Biochemist: The target is a bacteriophage protein from Achromobacter: MEFAIKGVNYRSGRLSAMQQFHVARRVAPALTGLVAALGGNAPSKDDFAQALAPLADAVARMPDADAEYVMGACLGVVSRQTDATTWAPVWRSGQIAFDDIDVGAMMQIAAKVIQDNLGNIFGALPASVPAK

The starting binder is a nanobody: QWQLVESGGGLVQAGGSLRLSCTASGFTVSRALLGWYRQTAGNEREWVAAINLNGDTDYADSVKGRFTISRDNAKNTVYLQMNSLKPEDTAVYYCAAVVPSRSGKSLLEEYWGQGTPVTVSS

Predicted complex (target, then binder):
């Protein structure tokens, strides 16, 4: 999935099944504000896709150990476009690889990876049963 | 009531095989992130295998090539086929799921089975 932050193009890869499980477990408790904003209804895939800022806030507020896991997993599958045909990883050896990517941008990138990799757990795409 | 019920554990000789089953009630396994974990006495629970909604699988290095996670959507069941068992595979095995919440109190909920003990004798 390609996306842009502040005019810079990024590409998210796929989290492994293990990473999806563990990222989901750590993110879910931090999203109570998003759940409240939905008025108690189950979030759709579209609701989740529009929750980028609350997701970034949730990542920023995690306990340090959870944030370290989530950031490492999410940024580890991201590449940044450096010219018309070149993409470079944003994450190397546990560190951000570009000095113009600040903490706020790192949180937004992680949130987008979460949306792209975990969005399919919500909504009607896999459903052959009635929603409750 | 949402729950996971495990079965298939027991005593087996080294080199043998065992299949664990985990049947879900209240949600469909096709809409869940699913995993198997194991725990030995005095240690933290360790991840063993995972399967996502697309059917992609992933395994801990210690079991890769010997264990297979799968799911049967018609039976609403996830399996762990364990081959070439070793004494170090002795543990209590847990099935776990992460699903969309229905309660409106969180985005996702996690459920765990009660655990099924596996003993691999030398």
């Amino acid at each position: 999935m390609e996306f842009a932050i502040k005019g810079v193009n990024y590409r998210s890869g796929r989290l492994s099944a293990m990473q999806q499980f563990h990222v989901a477990r750590r993110v879910a408790p931090a999203l109570t504000g998003l759940v409240a904003a939905l008025g108690g209804n189950a979030p759709s895939k579209d609701d989740f896709a529009q929750a980028l800022a609350p997701l970034a806030d949730a990542v920023a507020r995690m306990p340090d150990a959870d944030a370290e896991y989530v950031m490492g997993a999410c940024l580890g599958v991201v590449s940044r476009q450096t010219d018309a045909t070149t993409w470079a990883p944003v994450w190397r050896s546990g560190q951000i690889a570009f000095d113009d990517i600040d903490v706020g941008a790192m949180m937004q990138i992680a949130a987008k990876v979460i949306q792209d990799n975990l969005g399919n757990i919500f909504g009607a795409l896999p459903a052959s049963v009635p929603a409750k | 009531q949402w729950q996971l019920v495990e079965s298939g554990g027991g005593l087996v000789q080294a080199g043998g095989s065992l299949r664990l089953s985990c049947t879900a009630s209240g949600f469909t396994v096709s809409r869940a992130l699913l995993g198997w974990y194991r725990q030995t006495a005095g240690n933290e629970r360790e991840w063993v295998a995972a399967i996502n909604l697309n059917g992609d699988t992933d395994y801990a290095d210690s079991v890769k090539g010997r264990f297979t996670i799968s799911r049967d959507n018609a039976k609403n069941t996830v399996y762990l086929q364990m081959n070439s068992l070793k004494p170090e595979d002795t543990a209590v095995y847990y099935c776990a799921a992460v699903v969309p919440s229905r309660s409106g109190k969180s985005l996702l909920e996690e459920y765990w089975g009660q655990g099924t003990p596996v003993t691999v004798s030398s």

Where do they meet?

Structural biologist: On a mostly helical target surface, including F21 and R25, the stretch from L31 to F48, and I121 and F122. Numbering is sequential along each chain, with no antibody scheme. All structures and binding effects here are computed and would need confirming by experiment.

Biochemist: Binder N52 in CDR2 touches target A17 and hydrogen-bonds to Q20. L107 in CDR3 lies against target L31, L34, V35, P43, F48 and F122. Would N52D+L107W be a step backward?

Structural biologist: No, a predicted step forward. D52 adds a salt bridge to target R14, and W107 reaches target L38 and D47, perhaps filling this hydrophobic patch better. This mutant alone cannot divide the credit. It becomes the baseline, the design we build on and compare against.

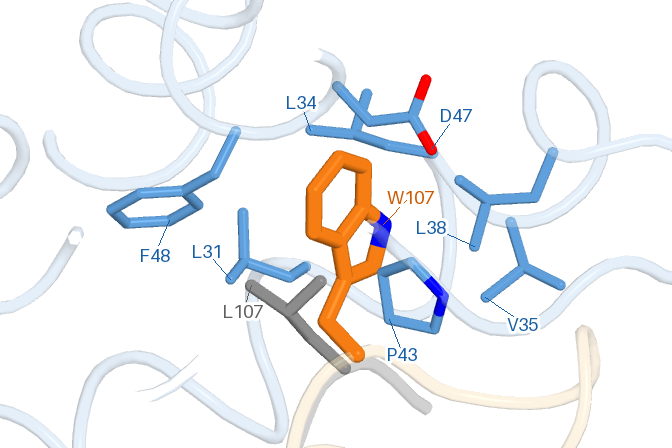
L107W is shown with the old side chain gray, the new one orange, and target residues including L31, L38 and F48 blue. Dashes in these pictures mark polar contacts in a single prediction; some don't hold up in repeat predictions, and the text doesn't count them.

Biochemist: Binder I51 in CDR2 only grazes target A17. Does I51W weaken binding, as my colleague thinks?

Structural biologist: No, predicted binding is comparable, so the baseline stays. Tryptophan also just brushes A17, suggesting its bulk adds little to the interface.

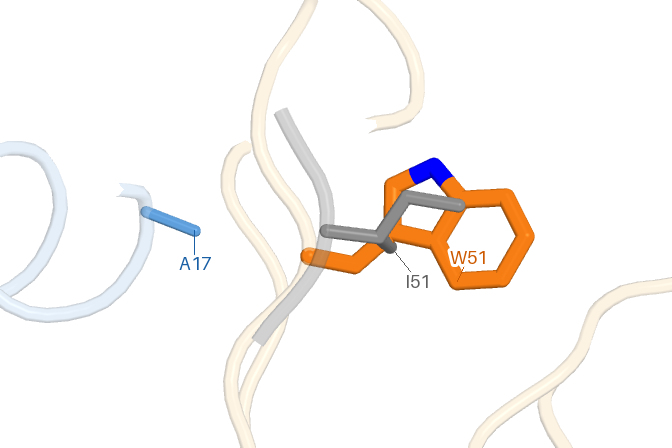
I51W is shown beside target A17.

Biochemist: Binder W107 touches target L31, L38, P43, D47, F48 and F122. How would you characterise W107L?

Structural biologist: Unfavourable: predicted binding suffers. Leucine loses target L38, D47 and F48. Binder D52 is retained, so the tryptophan itself matters, probably through its reach.

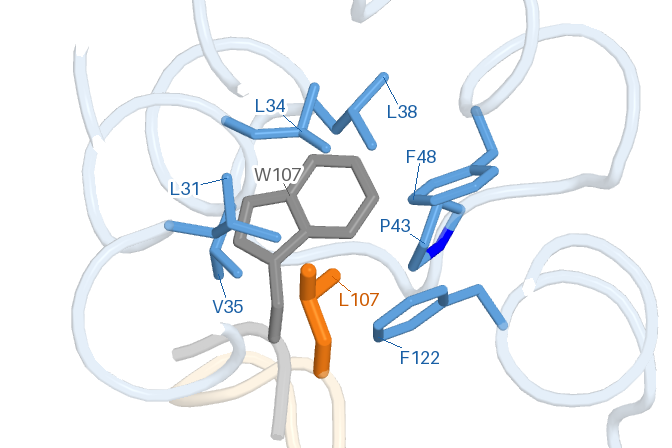
W107L is shown among target L31, L38, F48 and F122.

Biochemist: My budget only covers improvements. Binder L108 in CDR3 rests on target A24, A28, I121 and F122. Does L108D qualify?

Structural biologist: It doesn't; predicted binding falls sharply, and the binder cannot be placed reliably. Burying a charge among nonpolar side chains is the likely cost.

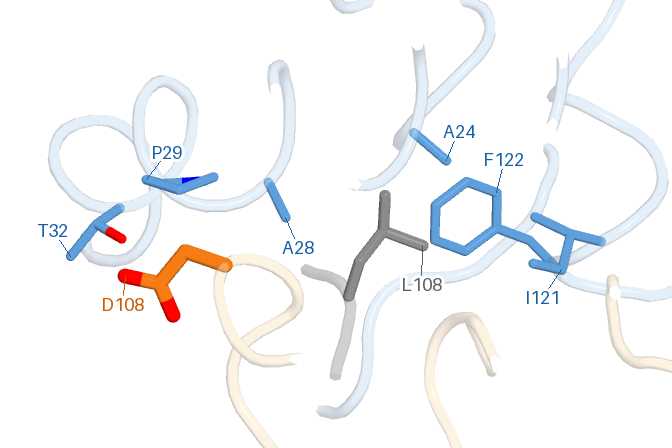
L108D is laid onto the baseline's pose near target A24, A28, I121 and F122.

Biochemist: Binder G104 in CDR3 shares a backbone hydrogen bond with target G40. Would G104M set us back?

Structural biologist: Yes, modelled binding worsens. Methionine touches G40, but the bond is gone. The loop may need glycine's flexibility to form it.

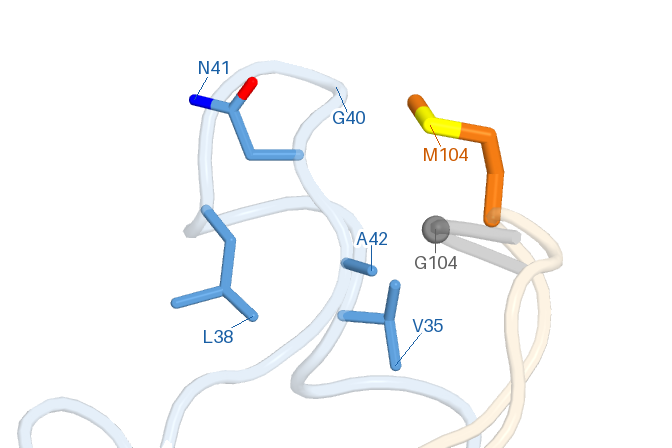
G104M is shown near target G40, N41 and A42.

Biochemist: Binder V98 in CDR3 contacts target F21 and R25. My colleague expects poorer binding from V98I. Your opinion?

Structural biologist: It is predicted to bind more strongly, and becomes the baseline. Isoleucine keeps both contacts and adds target A24, so its extra carbon probably fills a small gap. Binder W107 also gains a hydrogen bond to the backbone of target L31.

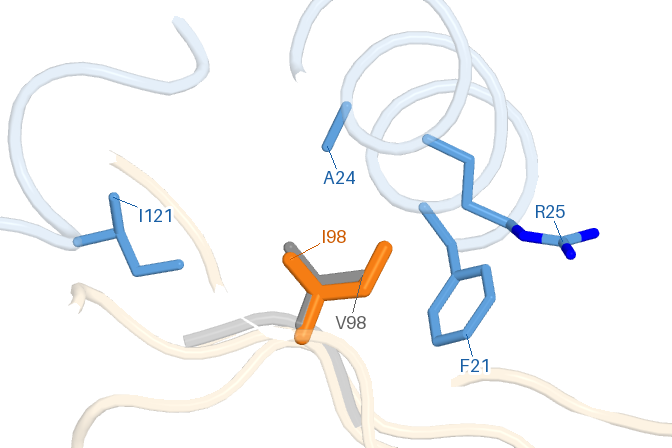
V98I is shown with target F21, A24 and R25.

Biochemist: With binder I98 now against target F21, A24 and R25, characterise I98F.

Structural biologist: Strongly unfavourable in the predictions. Phenylalanine touches the same residues, so their identity doesn't explain it. The rigid ring may be too bulky for the space.

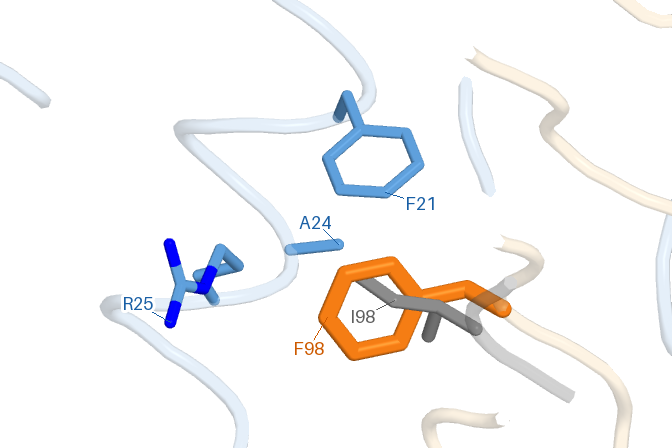
I98F is shown with target F21, A24 and R25.

Biochemist: In CDR3, binder V99 skims target I121, and G104 now bonds backbone to backbone with target N41. Does V99L+G104N earn a place in my budget?

Structural biologist: It doesn't; computed binding goes down. L99 finds no stable contact, while N104 touches target G40 and N41 without the backbone bond. That echoes G104M, though either mutation could be responsible.

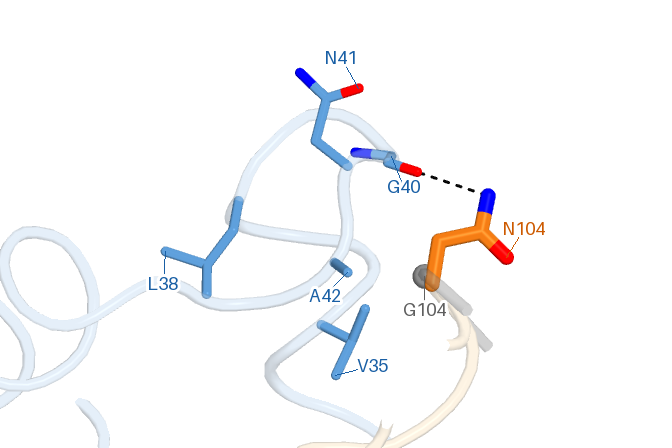
G104N is shown near target G40, N41 and A42.

Biochemist: Binder A96 in CDR3 sits against target F21. Would A96R be a step backward?

Structural biologist: Yes, predicted binding worsens greatly. Arginine still touches F21 but also meets target R25, so repulsion between positive charges, perhaps with crowding, is a likely cause.

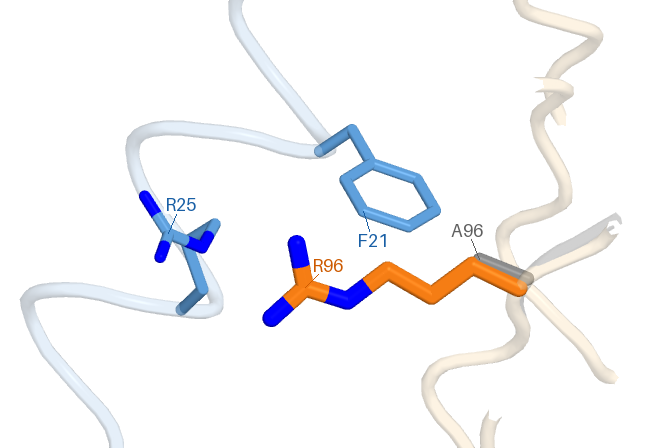
A96R is shown beside target F21 and R25.

Biochemist: Binder K105 in CDR3 hardly reaches target V35. Is my colleague right that K105S binds more poorly?

Structural biologist: Yes, according to the prediction. Serine only grazes target T32 and V35. The cost may be indirect: binder S101 loses target P43, and binder W107 loses target L38 and A51.

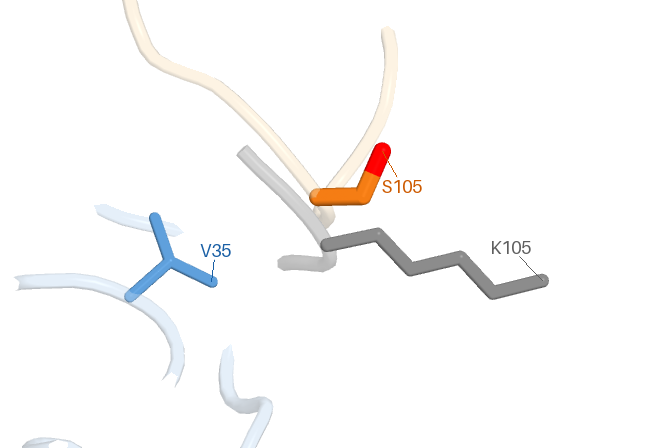
K105S is shown beside target V35.

Biochemist: Binder P100 in CDR3 lies on target I121 and F122. What is the effect of P100A?

Structural biologist: Favourable: predicted binding improves, making this the baseline. Alanine keeps both contacts, and binder W107 now hydrogen-bonds to the backbone of target L34. Removing proline's constraint may let the loop settle better, although binder D56 loses its salt bridge to target R14.

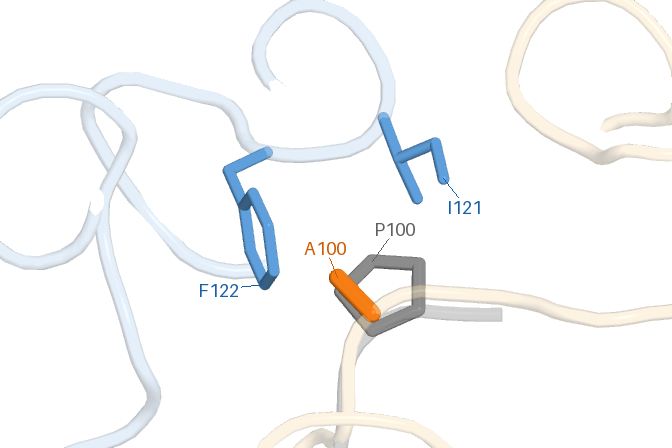
P100A is shown with target I121 and F122.

Biochemist: Binder D52 touches target A17 and hydrogen-bonds to Q20, while W107 spans the hydrophobic patch. Does D52N+W107L qualify for funding?

Structural biologist: It doesn't; predicted binding drops steeply. N52 keeps those contacts, whereas L107 loses target L38, D47, F48 and the backbone bond. That points toward position 107 without isolating it.

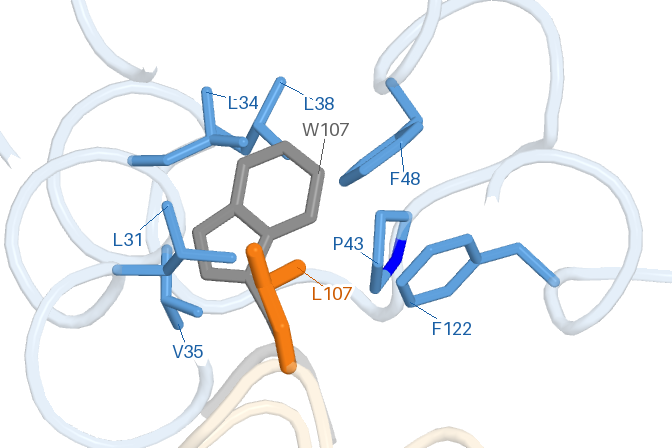
W107L is shown among target L31, L34, L38 and F48.

Biochemist: Binder V99 still only brushes target I121. Would V99Y lose ground?

Structural biologist: Yes, modelled binding worsens. Tyrosine reaches target L125, but binder W107 loses its bond to target L34. The new contact may come at the expense of the loop's fit.

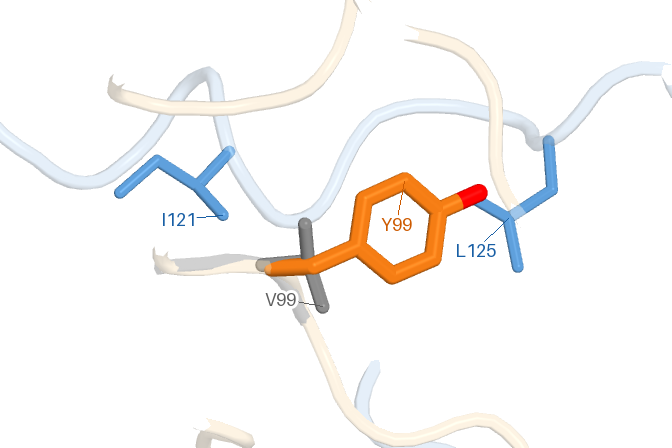
V99Y is shown with target I121 and L125.

Biochemist: Binder I98 meets target F21, A24 and R25, and W107 covers the patch around target L34. My colleague suspects I98F+W107L weakens binding. Do you agree?

Structural biologist: Yes, it is predicted to be far weaker. F98 keeps the same neighbours, while L107 loses target L31, L38, D47, F48 and the backbone bond. Each mutation was unfavourable alone, and neither appears to rescue the other.

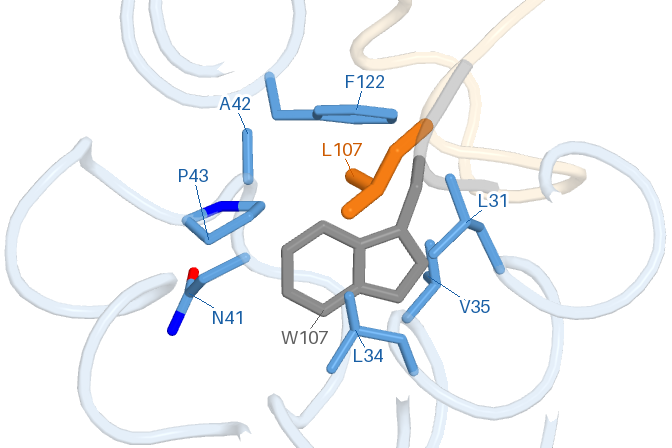
W107L is shown among target L34, V35, P43 and F122.

Biochemist: Characterise W107L alone on this baseline, where the tryptophan bonds to target L34.

Structural biologist: Very unfavourable: computed binding suffers badly. Leucine retains much of the patch but loses that bond and target L38 and D47. So a large loss can occur without D52N, whose own effect remains unresolved.

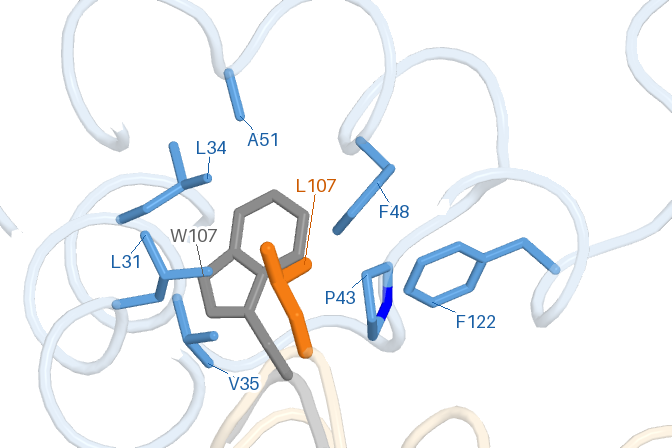
W107L is shown among target L31, L34, F48 and F122.

Biochemist: Binder S106 in CDR3 lightly touches target V35, L38 and P43. Does S106D make my budget?

Structural biologist: It doesn't; predicted binding is flat, and the baseline stands. Aspartate hydrogen-bonds to target T32, perhaps only repaying the cost of shedding water.

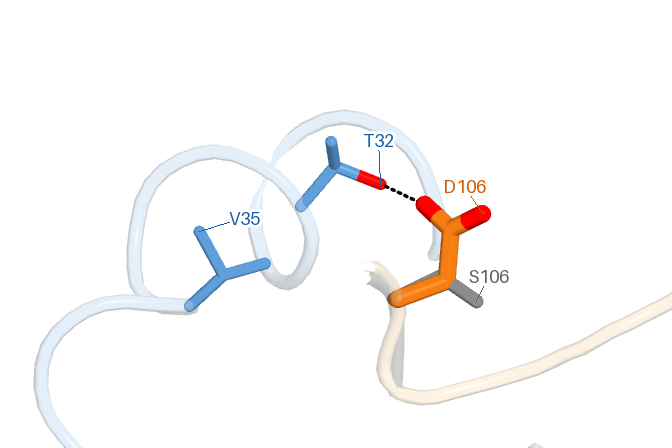
S106D is shown with target T32 and V35.

Biochemist: In CDR2, binder D52 contacts target A17 and Q20, and N54 grazes target R14. Would D52L+N54D be a step backward?

Structural biologist: Yes, predicted binding worsens. D54 forms a salt bridge with R14, but L52 cannot hydrogen-bond to Q20. That loss may outweigh the gain, though the mutations aren't separated.

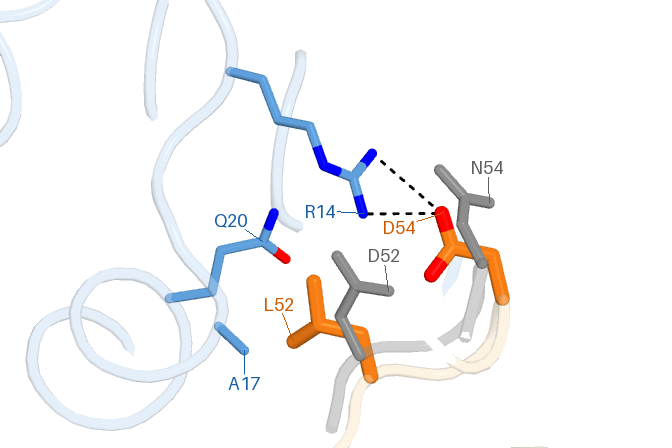
D52L+N54D is shown with target R14, A17 and Q20.

Biochemist: Which design comes out best?

Structural biologist: The one carrying N52D+V98I+P100A+L107W, predicted to bind far better than the start, with a confidently modelled interface: QWQLVESGGGLVQAGGSLRLSCTASGFTVSRALLGWYRQTAGNEREWVAAIDLNGDTDYADSVKGRFTISRDNAKNTVYLQMNSLKPEDTAVYYCAAIVASRSGKSWLEEYWGQGTPVTVSS

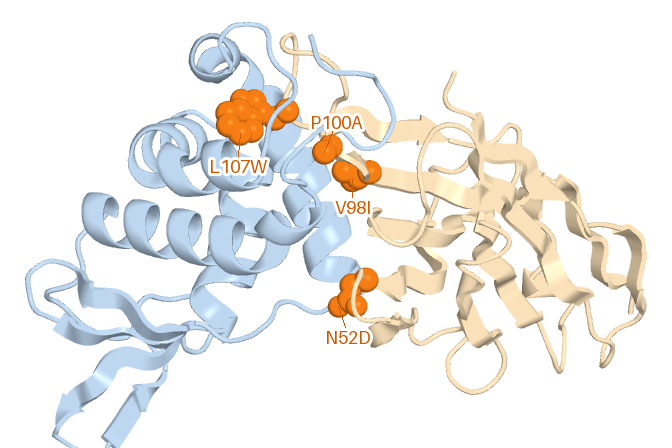
The whole complex shows the target pale blue and the binder pale orange, with the N52D+V98I+P100A+L107W side chains as orange spheres.

Biochemist: What does this target want from a binder?

Structural biologist: The predictions favour well-fitted hydrophobic side chains in CDR3: tryptophan at 107 for the broad patch around target L31, L38 and F48, isoleucine at 98 against target F21 and A24, and leucine at 108. They also prefer alanine at 96 and 100, glycine at 104, and keeping V99 and K105, several of these probably for loop shape.

Elsewhere, binder L33 and W47 cover target F21 and M18 respectively. Binder Y37, D52, D58 and E110 offer polar partners to target H22, Q20, S16 and R25, in that order, though none was mutated alone.

Avoid negative charge at binder position 108, arginine at 96, phenylalanine at 98 and leucine at 107. An added contact is not enough: a new hydrogen bond or salt bridge can accompany flat or poorer predicted binding.